Mutating a nanobody against an ascorbate-specific phosphotransferase IIB component

A glutamate stood out from a helix near the target's C-terminus, a negative charge flanked by the hydrophobic side chains of an isoleucine and a leucine. The target was the ascorbate-specific phosphotransferase enzyme IIB component from Bacillota, and the binder was a nanobody. All structures and binding changes described here were predicted by computation, not observed in experiments.

Target sequence: MANKRLTVLTVCGAGVGSSLMVKMNAEDILSKLGIKAKIINSDVTSAKGNTADILVTTMDIYKLIKDINVKQVVILDNPVSAKELEEKLIPAYEKALC

Starting nanobody: QVQLQESGGGLVQAGGSLRLSCAASGRISVIFRNGWYRQAPGKERELVATISYVGSTDYADSVRGRFTIARDNAKNTVYLQMNSLNPEDTAVYYCNARAILRGENPLYSYWGQGTQVTVSS

Here is the predicted structure of the unmutated complex.
Amino acid sequence: MANKRLTVLTVCGAGVGSSLMVKMNAEDILSKLGIKAKIINSDVTSAKGNTADILVTTMDIYKLIKDINVKQVVILDNPVSAKELEEKLIPAYEKALC
Amino acid sequence: QVQLQESGGGLVQAGGSLRLSCAASGRISVIFRNGWYRQAPGKERELVATISYVGSTDYADSVRGRFTIARDNAKNTVYLQMNSLNPEDTAVYYCNARAILRGENPLYSYWGQGTQVTVSS
């Protein structure tokens, strides 16, 4: 059976550093659950050049890229909170599978 | 392969209580949503209650206030506490899970075999 991996794009901050931390947290969450997904990080200027199913970002960054073509958007209030990320990412993942 | 196993059904007098359990087994990655459905003789299967991954619940109007759905994520088990039962609750109760398997992305609904609940007057 061909399993299409969903792609999660993290863009949380103007540079790539904070997006990388969110990517690492998303990887830990999905790995613990046994979910196979592709997770990429980007800065805001490169964000629209990526193909993704789910955008993980903050509101201030989202305002700059709100026309990005994704199935689901996750807005984090606290980008370093793994708990907030899990609570928002997992429901978004289900919706993106539909 | 995923199996859902219901238990806790049986015969109870009106006004009584039952607690249904549904344990999920197999190579489950995540259960996004659990549900309980029921089907009375000659009727279509109807939704009774749902619970999401984050614990958000919803109930059919006919059971609201009497039934409670709960989920134990550590055991992959969902429960239906049924209080103040009346004969109109008599039905086969089915457990449902919307889930993906480990390493896979297709989202499927899985169903249990059903457990009979009979409420005598």

Numbering runs sequentially along each chain and follows no antibody scheme. That glutamate, target Glu94, began in a salt bridge with Arg98 of the binder's CDR3. In CDR1, binder Phe32 lay against target Ile90, Glu94 and Leu97, while CDR2 reached target Glu86, Glu87 and Ile90. CDR1 and CDR3 also met the target's stretch from Leu33 to Ile35. Each round mutated the running best, initially this nanobody, and was judged against it.

Round 1 changed Tyr53 to Ser, Arg98 to His and Ile100 to Leu, and was predicted to be strongly deleterious. Tyr53 had hydrogen-bonded to target Glu86, Arg98 had paired with target Glu94, and Ile100 had rested on target Ile35. No reliable pose emerged, but the shorter serine and histidine probably could not preserve those polar links.

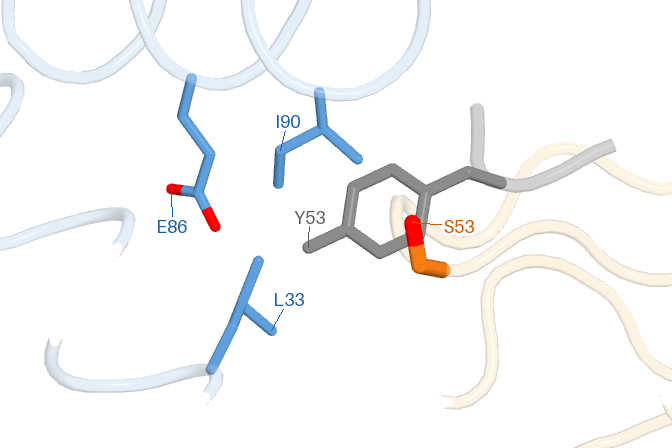
Tyr53 to Ser near target Leu33, Glu86 and Ile90, with the old side chain gray, the new one orange and target residues blue. Each close-up shows one of several predicted models, with close polar atoms joined by dashes; only those that persist from model to model count as bonds in the text.

Round 2 changed Phe32 to Leu, Ser52 to Ala and Pro106 to Val, and the modelled interaction got weaker. Leu32 kept target Glu94 but lost Ile90 and Leu97, and binder Tyr53 lost its hydrogen bond. Position 52 stayed off the interface. New packing, including Val106 against target Asn3, apparently did not compensate.

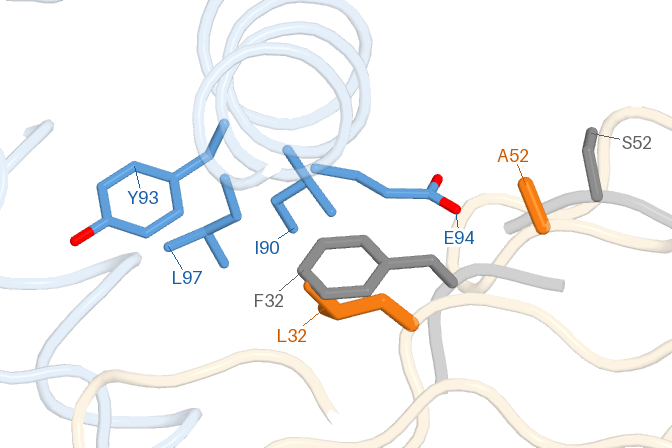
Phe32 to Leu and Ser52 to Ala, with target Ile90, Tyr93, Glu94 and Leu97.

Round 3, Ser29 to Gly with Ile100 to Val, underperformed in silico. Glycine gave up serine's hydrogen bond to the backbone of target Leu33, while valine left target Ile35 and only grazed Leu97. Trimming these side chains seemed to cost more than the packing gained nearby returned.

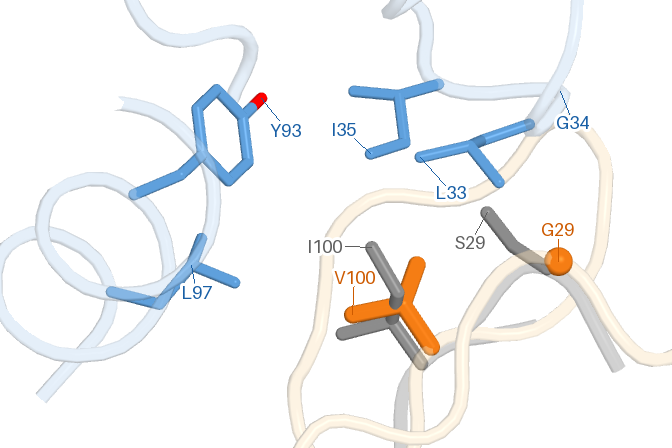
Ser29 to Gly and Ile100 to Val, with target Leu33, Gly34, Ile35 and Leu97.

Round 4 changed Ser29 to Met and Pro106 to Tyr, and the product was expected to be a much weaker binder. Methionine lacked serine's hydrogen-bonding hydroxyl, and tyrosine added bulk where proline had just brushed target Met1 and Asn3. Crowding was possible, though the variant could not be placed with confidence.

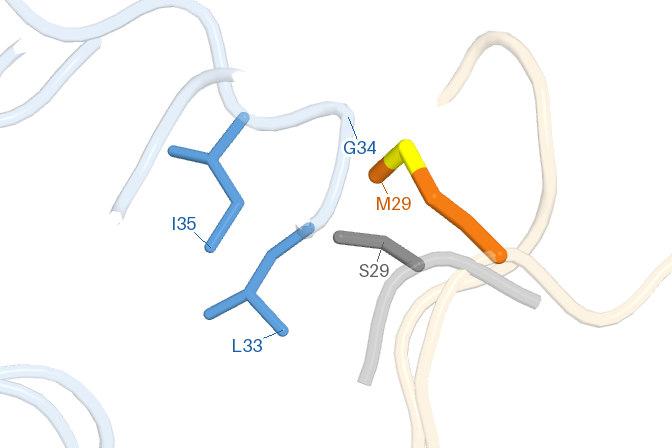
Ser29 to Met beside target Leu33, Gly34 and Ile35.

Round 5 tried Ser29 to Asp and Pro106 to Thr, a pair computed to be highly unfavorable. There was no dependable structure to inspect. Charged aspartate cannot donate a hydrogen bond as serine does, so it may have suited the backbone at target Leu33 poorly, and losing proline may have loosened CDR3.

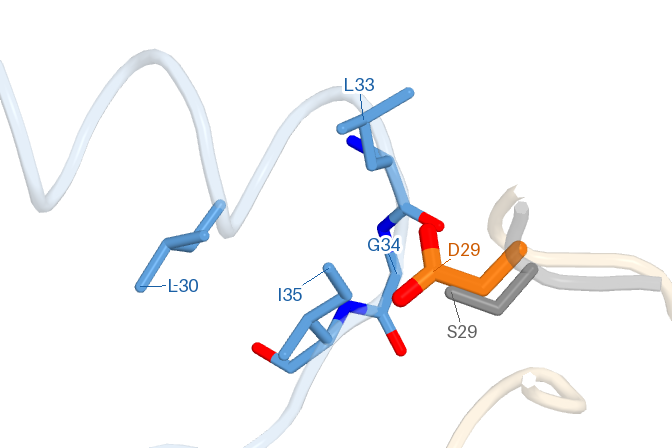
Ser29 to Asp, overlaid on the earlier pose, near target Leu33, Gly34 and Ile35.

In round 6, Gly103 to Val and Tyr108 to Phe made the modelled interaction far weaker. Gly103 had shared a backbone-to-backbone hydrogen bond with target Gly34, whereas Tyr108 had no lasting contact. The new pose was uncertain, but valine may have resisted a loop shape that glycine allowed.

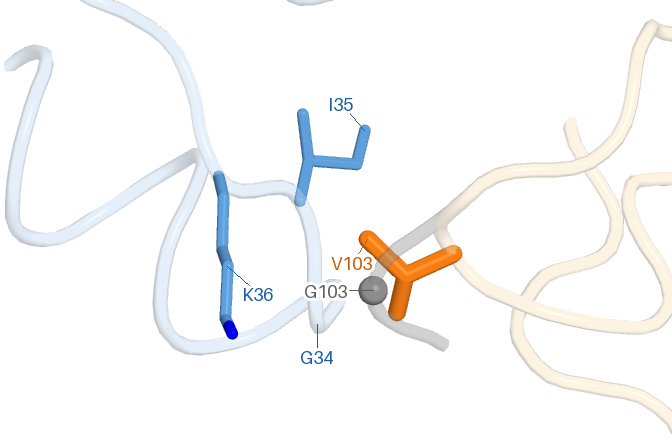
Gly103 to Val beside target Gly34, Ile35 and Lys36.

Round 7 combined Tyr53 to Phe, Gly103 to Pro and Leu107 to Ala, and badly underperformed in silico. These mutations removed the hydroxyl that had bonded to target Glu86, stiffened the backbone facing target Gly34 and shortened the side chain covering target Leu97. Any of them could have mattered, and no trustworthy complex resulted.

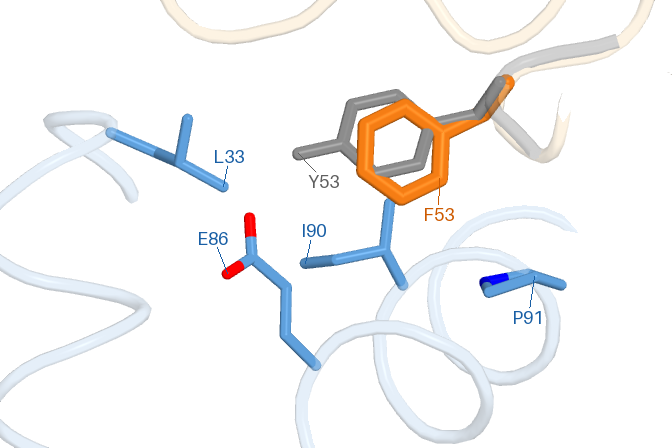
Tyr53 to Phe, overlaid on the earlier pose, near target Leu33, Glu86, Ile90 and Pro91.

Round 8, Phe32 to Gly with Leu107 to Ile, was predicted to be severely deleterious. Glycine left nothing where the ring had spanned target Ile90, Glu94 and Leu97, and isoleucine altered the shape presented to that same leucine. Lost helix coverage was a plausible cause, although the binding geometry remained unresolved.

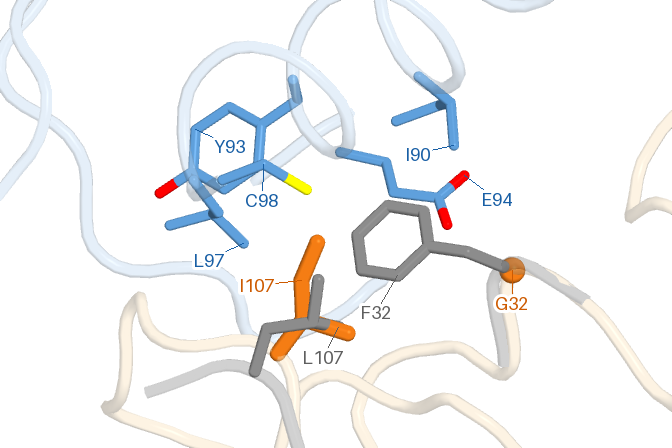
Phe32 to Gly and Leu107 to Ile, overlaid on the earlier pose, with target Ile90, Glu94 and Leu97.

Round 9 changed Phe32 to Leu, Asp58 to Glu and Asn105 to His, and outperformed the starting nanobody in silico, becoming the running best. Asn105 had hydrogen-bonded to target Tyr93 and the Lys4 backbone; histidine instead lay along target Asn3, Lys4 and Arg5. Leu32 touched only target Glu94, and position 58 made no steady contact. Binder Ser29 and Tyr53 lost their hydrogen bonds, while binder Ser29, Val30 and Arg33 gained packing against target Gly34, Leu33 and Glu94, respectively.

Leu32 and several of these shifts had also appeared in round 2, with the opposite outcome. That made the fit of the histidine ring along the target's N-terminal loop an appealing explanation, but no variant isolated it. All three mutations were carried forward.

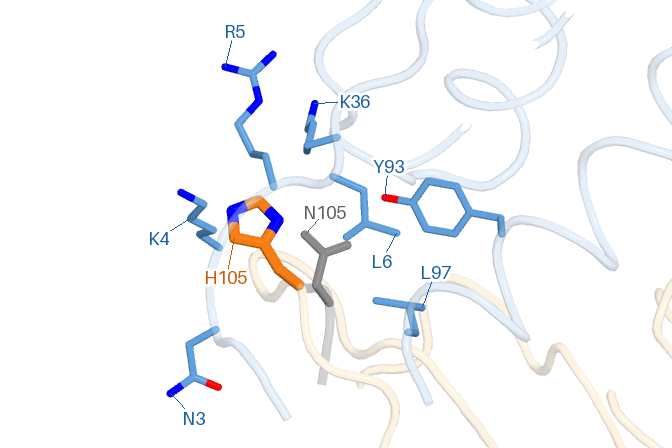
Asn105 to His among target Asn3, Lys4, Arg5, Tyr93 and Leu97.

Round 10 changed Val30 to Ala, Leu32 to Met and Arg33 to His, and was computed to be very unfavorable. Val30 had nestled against target Leu33 and Ile35, and the other two against target Glu94, with which Arg33 now formed a salt bridge. With no convincing pose, reduced hydrophobic contact and lost charge pairing could only be suspected.

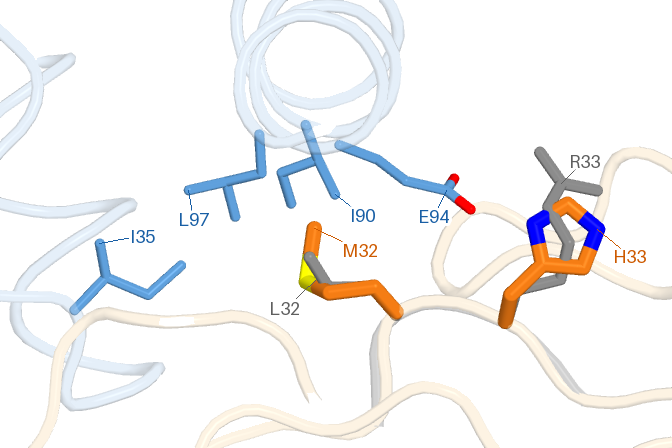
Arg33 to His and Leu32 to Met, overlaid on the earlier pose, with target Ile90, Glu94 and Leu97.

With His105 to Leu and Leu107 to Arg in round 11, the modelled interaction got much weaker. Leu105 barely reached target Asn3, and Arg107 abandoned target Leu97 for a glancing touch on Met1. The pose shifted and binder Ser29 and Tyr53 regained their original hydrogen bonds, which apparently could not offset the lost packing.

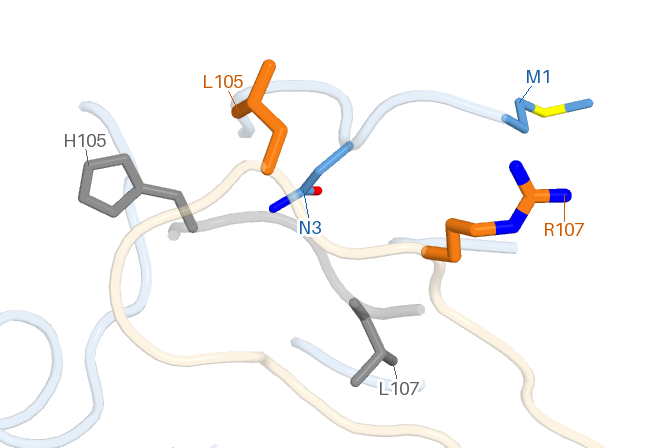
His105 to Leu and Leu107 to Arg near target Met1 and Asn3, with the old binder overlaid on the new pose.

Round 12 changed Ser29 to Thr and Ser52 to Ala, and the product was expected to be a stronger binder, so both mutations joined the running best. Threonine sat against target Gly34 as serine had, and position 52 still made no steady contact. Binder His105 gained a backbone hydrogen bond to target Asn3. Contacts at the mutated positions did not explain the gain, which may have come from a subtle adjustment of the loops.

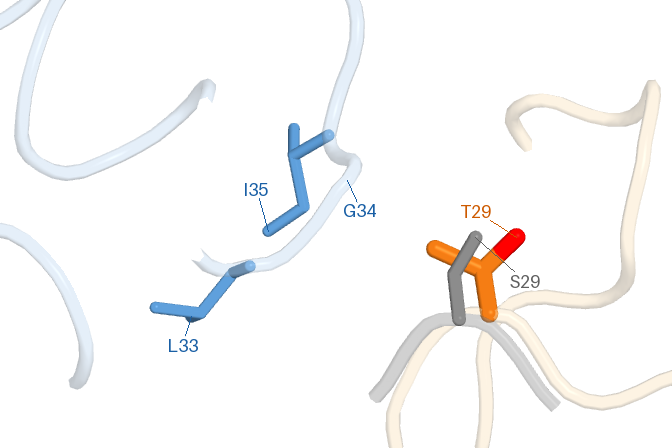
Ser29 to Thr beside target Leu33, Gly34 and Ile35.

Round 13 tried Thr29 to Tyr, Leu32 to Gln and Arg33 to Met, and was predicted to be highly deleterious. A large ring replaced the small side chain against target Gly34, while target Glu94 was denied a nonpolar neighbor and a positive partner. Either effect might explain why no clear binding mode appeared.

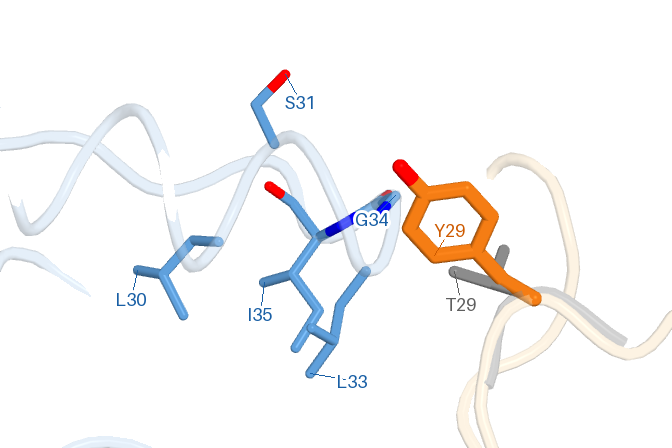
Thr29 to Tyr, overlaid on the earlier pose, near target Leu33, Gly34 and Ile35.

Round 14, Val30 to Ser with Ile100 to Ala, greatly underperformed in silico. Both original residues had pressed on target Ile35, with valine extending to target Leu33 and isoleucine to target Leu97. The smaller replacements probably could not cover this hydrophobic patch, though their placement was uncertain.

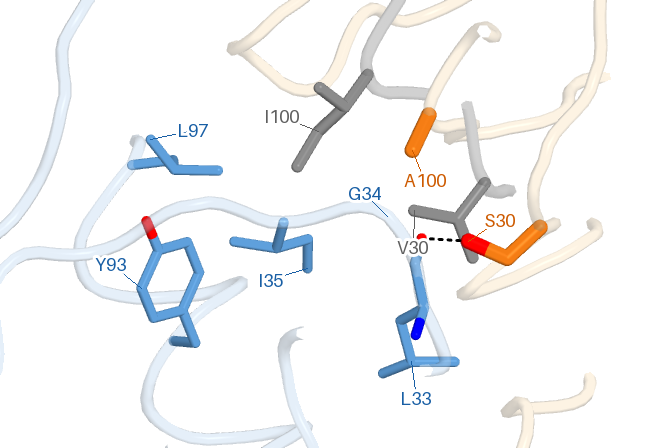
Val30 to Ser and Ile100 to Ala, with target Leu33, Ile35 and Leu97.

Round 15 changed Arg33 to Glu, Ile100 to Asn and Leu107 to Gln, and was computed to be strongly unfavorable. No credible pose was found. Glutamate would be expected to repel target Glu94, and the two polar amides were likely poor substitutes for hydrocarbon against target Ile35 and Leu97.

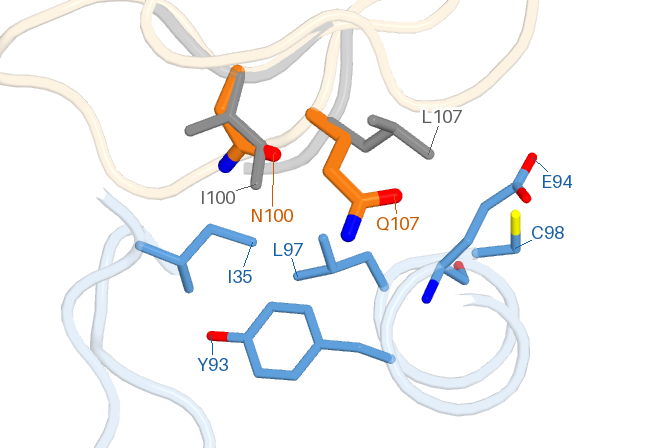
Ile100 to Asn and Leu107 to Gln, overlaid on the earlier pose, with target Ile35, Glu94 and Leu97.

In round 16, Arg98 to His and His105 to Glu gave what was expected to be a far weaker binder. Histidine, short and mostly neutral, probably could not maintain the salt bridge to target Glu94. Glutamate might have seemed a match for target Lys4 and Arg5, where His105 had lain, yet the pair yielded no settled complex.

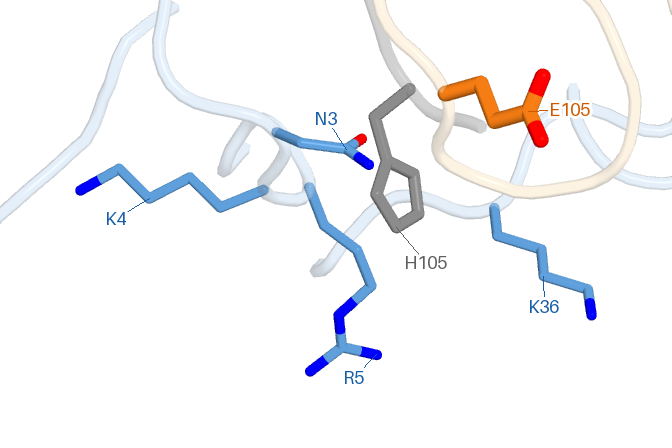
His105 to Glu, overlaid on the earlier pose, near target Asn3, Lys4, Arg5 and Lys36.

Round 17 changed His105 to Tyr, Pro106 to Leu and Leu107 to Val, and the modelled interaction weakened sharply. This segment had followed target Asn3 to Arg5 and reached target Leu97, with the proline now resting on Asn3. Reshaping it may have spoiled that fit, but the new contacts could not be established.

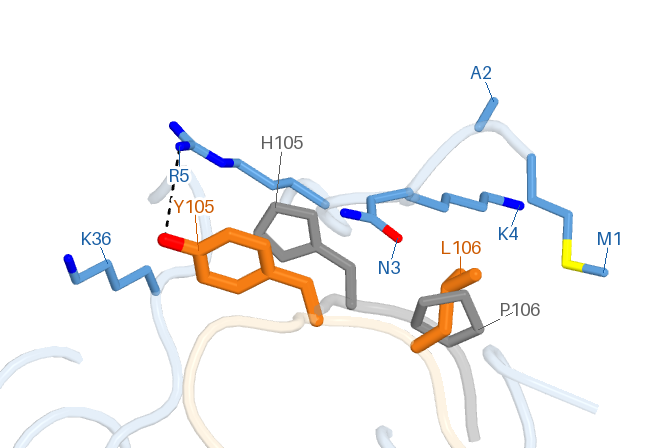
His105 to Tyr and Pro106 to Leu, with target Met1 through Arg5.

Round 18 combined Arg33 to Ile, Ile100 to Ala and Leu107 to Phe, and underperformed by a wide margin in silico. It removed a charge partner of target Glu94 and most of a side chain bridging target Ile35 and Leu97. The larger residue at binder position 107 evidently did not compensate, and the pose was left in doubt.

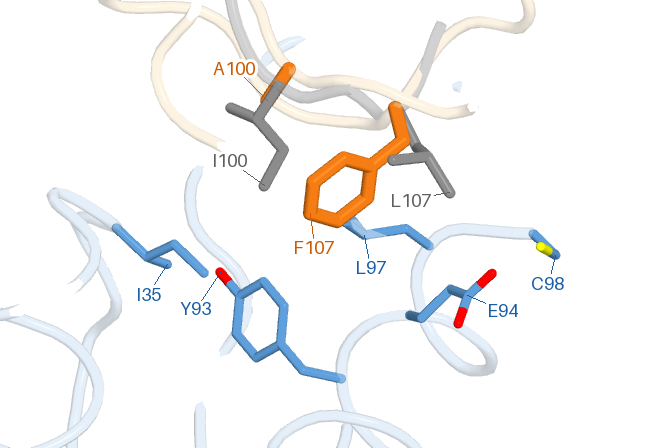
Leu107 to Phe and Ile100 to Ala, overlaid on the earlier pose, with target Ile35, Tyr93 and Leu97.

Round 19, Arg98 to Glu with Pro106 to Val, was predicted to be strongly deleterious. The charge reversal likely turned attraction to target Glu94 into repulsion, while valine replaced the rigid proline against target Asn3. No reliable structure was available to separate these effects.

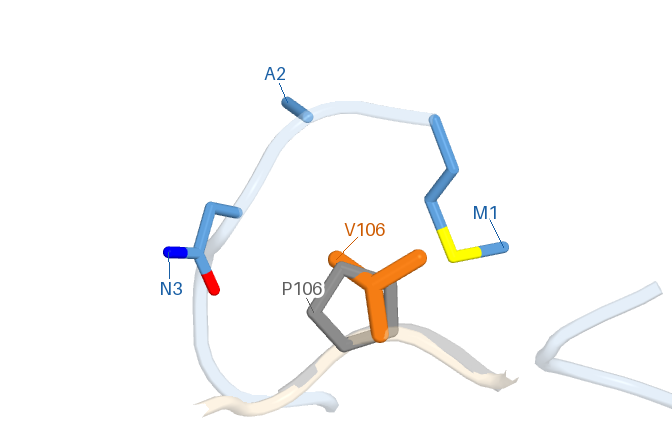
Pro106 to Val, overlaid on the earlier pose, near target Met1, Ala2 and Asn3.

The best design overall came from round 12 and carried Ser29 to Thr, Phe32 to Leu, Ser52 to Ala, Asp58 to Glu and Asn105 to His. It was expected to be a much stronger binder than the starting nanobody, with moderate confidence in its predicted interface.

Final nanobody: QVQLQESGGGLVQAGGSLRLSCAASGRITVILRNGWYRQAPGKERELVATIAYVGSTEYADSVRGRFTIARDNAKNTVYLQMNSLNPEDTAVYYCNARAILRGEHPLYSYWGQGTQVTVSS

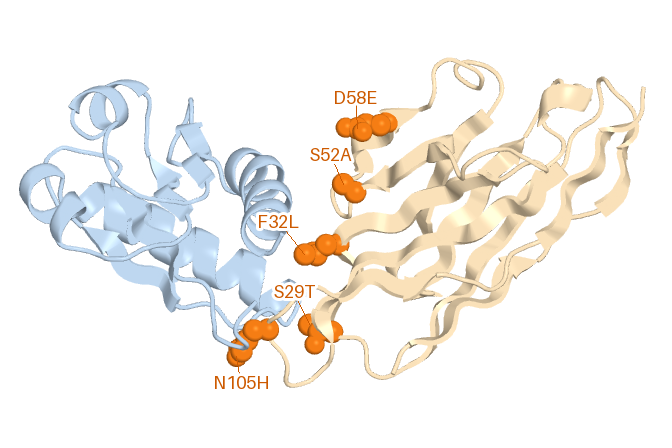
The whole final complex, with the target pale blue, the binder pale orange and side chains that differ from the start as orange spheres.

The predictions favored a binder that met target Glu94 with positive charge, from Arg33 and Arg98, with Leu32 packed alongside. Around that center they favored hydrophobic coverage: binder Val30 on target Leu33 and Ile35, binder Ile100 on target Ile35 and Leu97, binder Leu107 on target Leu97, and binder Tyr53 and Val54 around target Ile90. At the edges, the preferred design placed a small threonine at position 29 against target Gly34, kept Gly103, and laid His105 and Pro106 along the target's N-terminal loop.

Because every round combined mutations, these preferences remained inferences about individual positions. Some starting hydrogen bonds appeared dispensable, but the predictions consistently went against designs that removed or reversed either arginine's charge, shrank residues 30, 100 or 107 or made them polar, put a bulky or acidic residue at 29, or replaced the glycine at 103 or the proline at 106.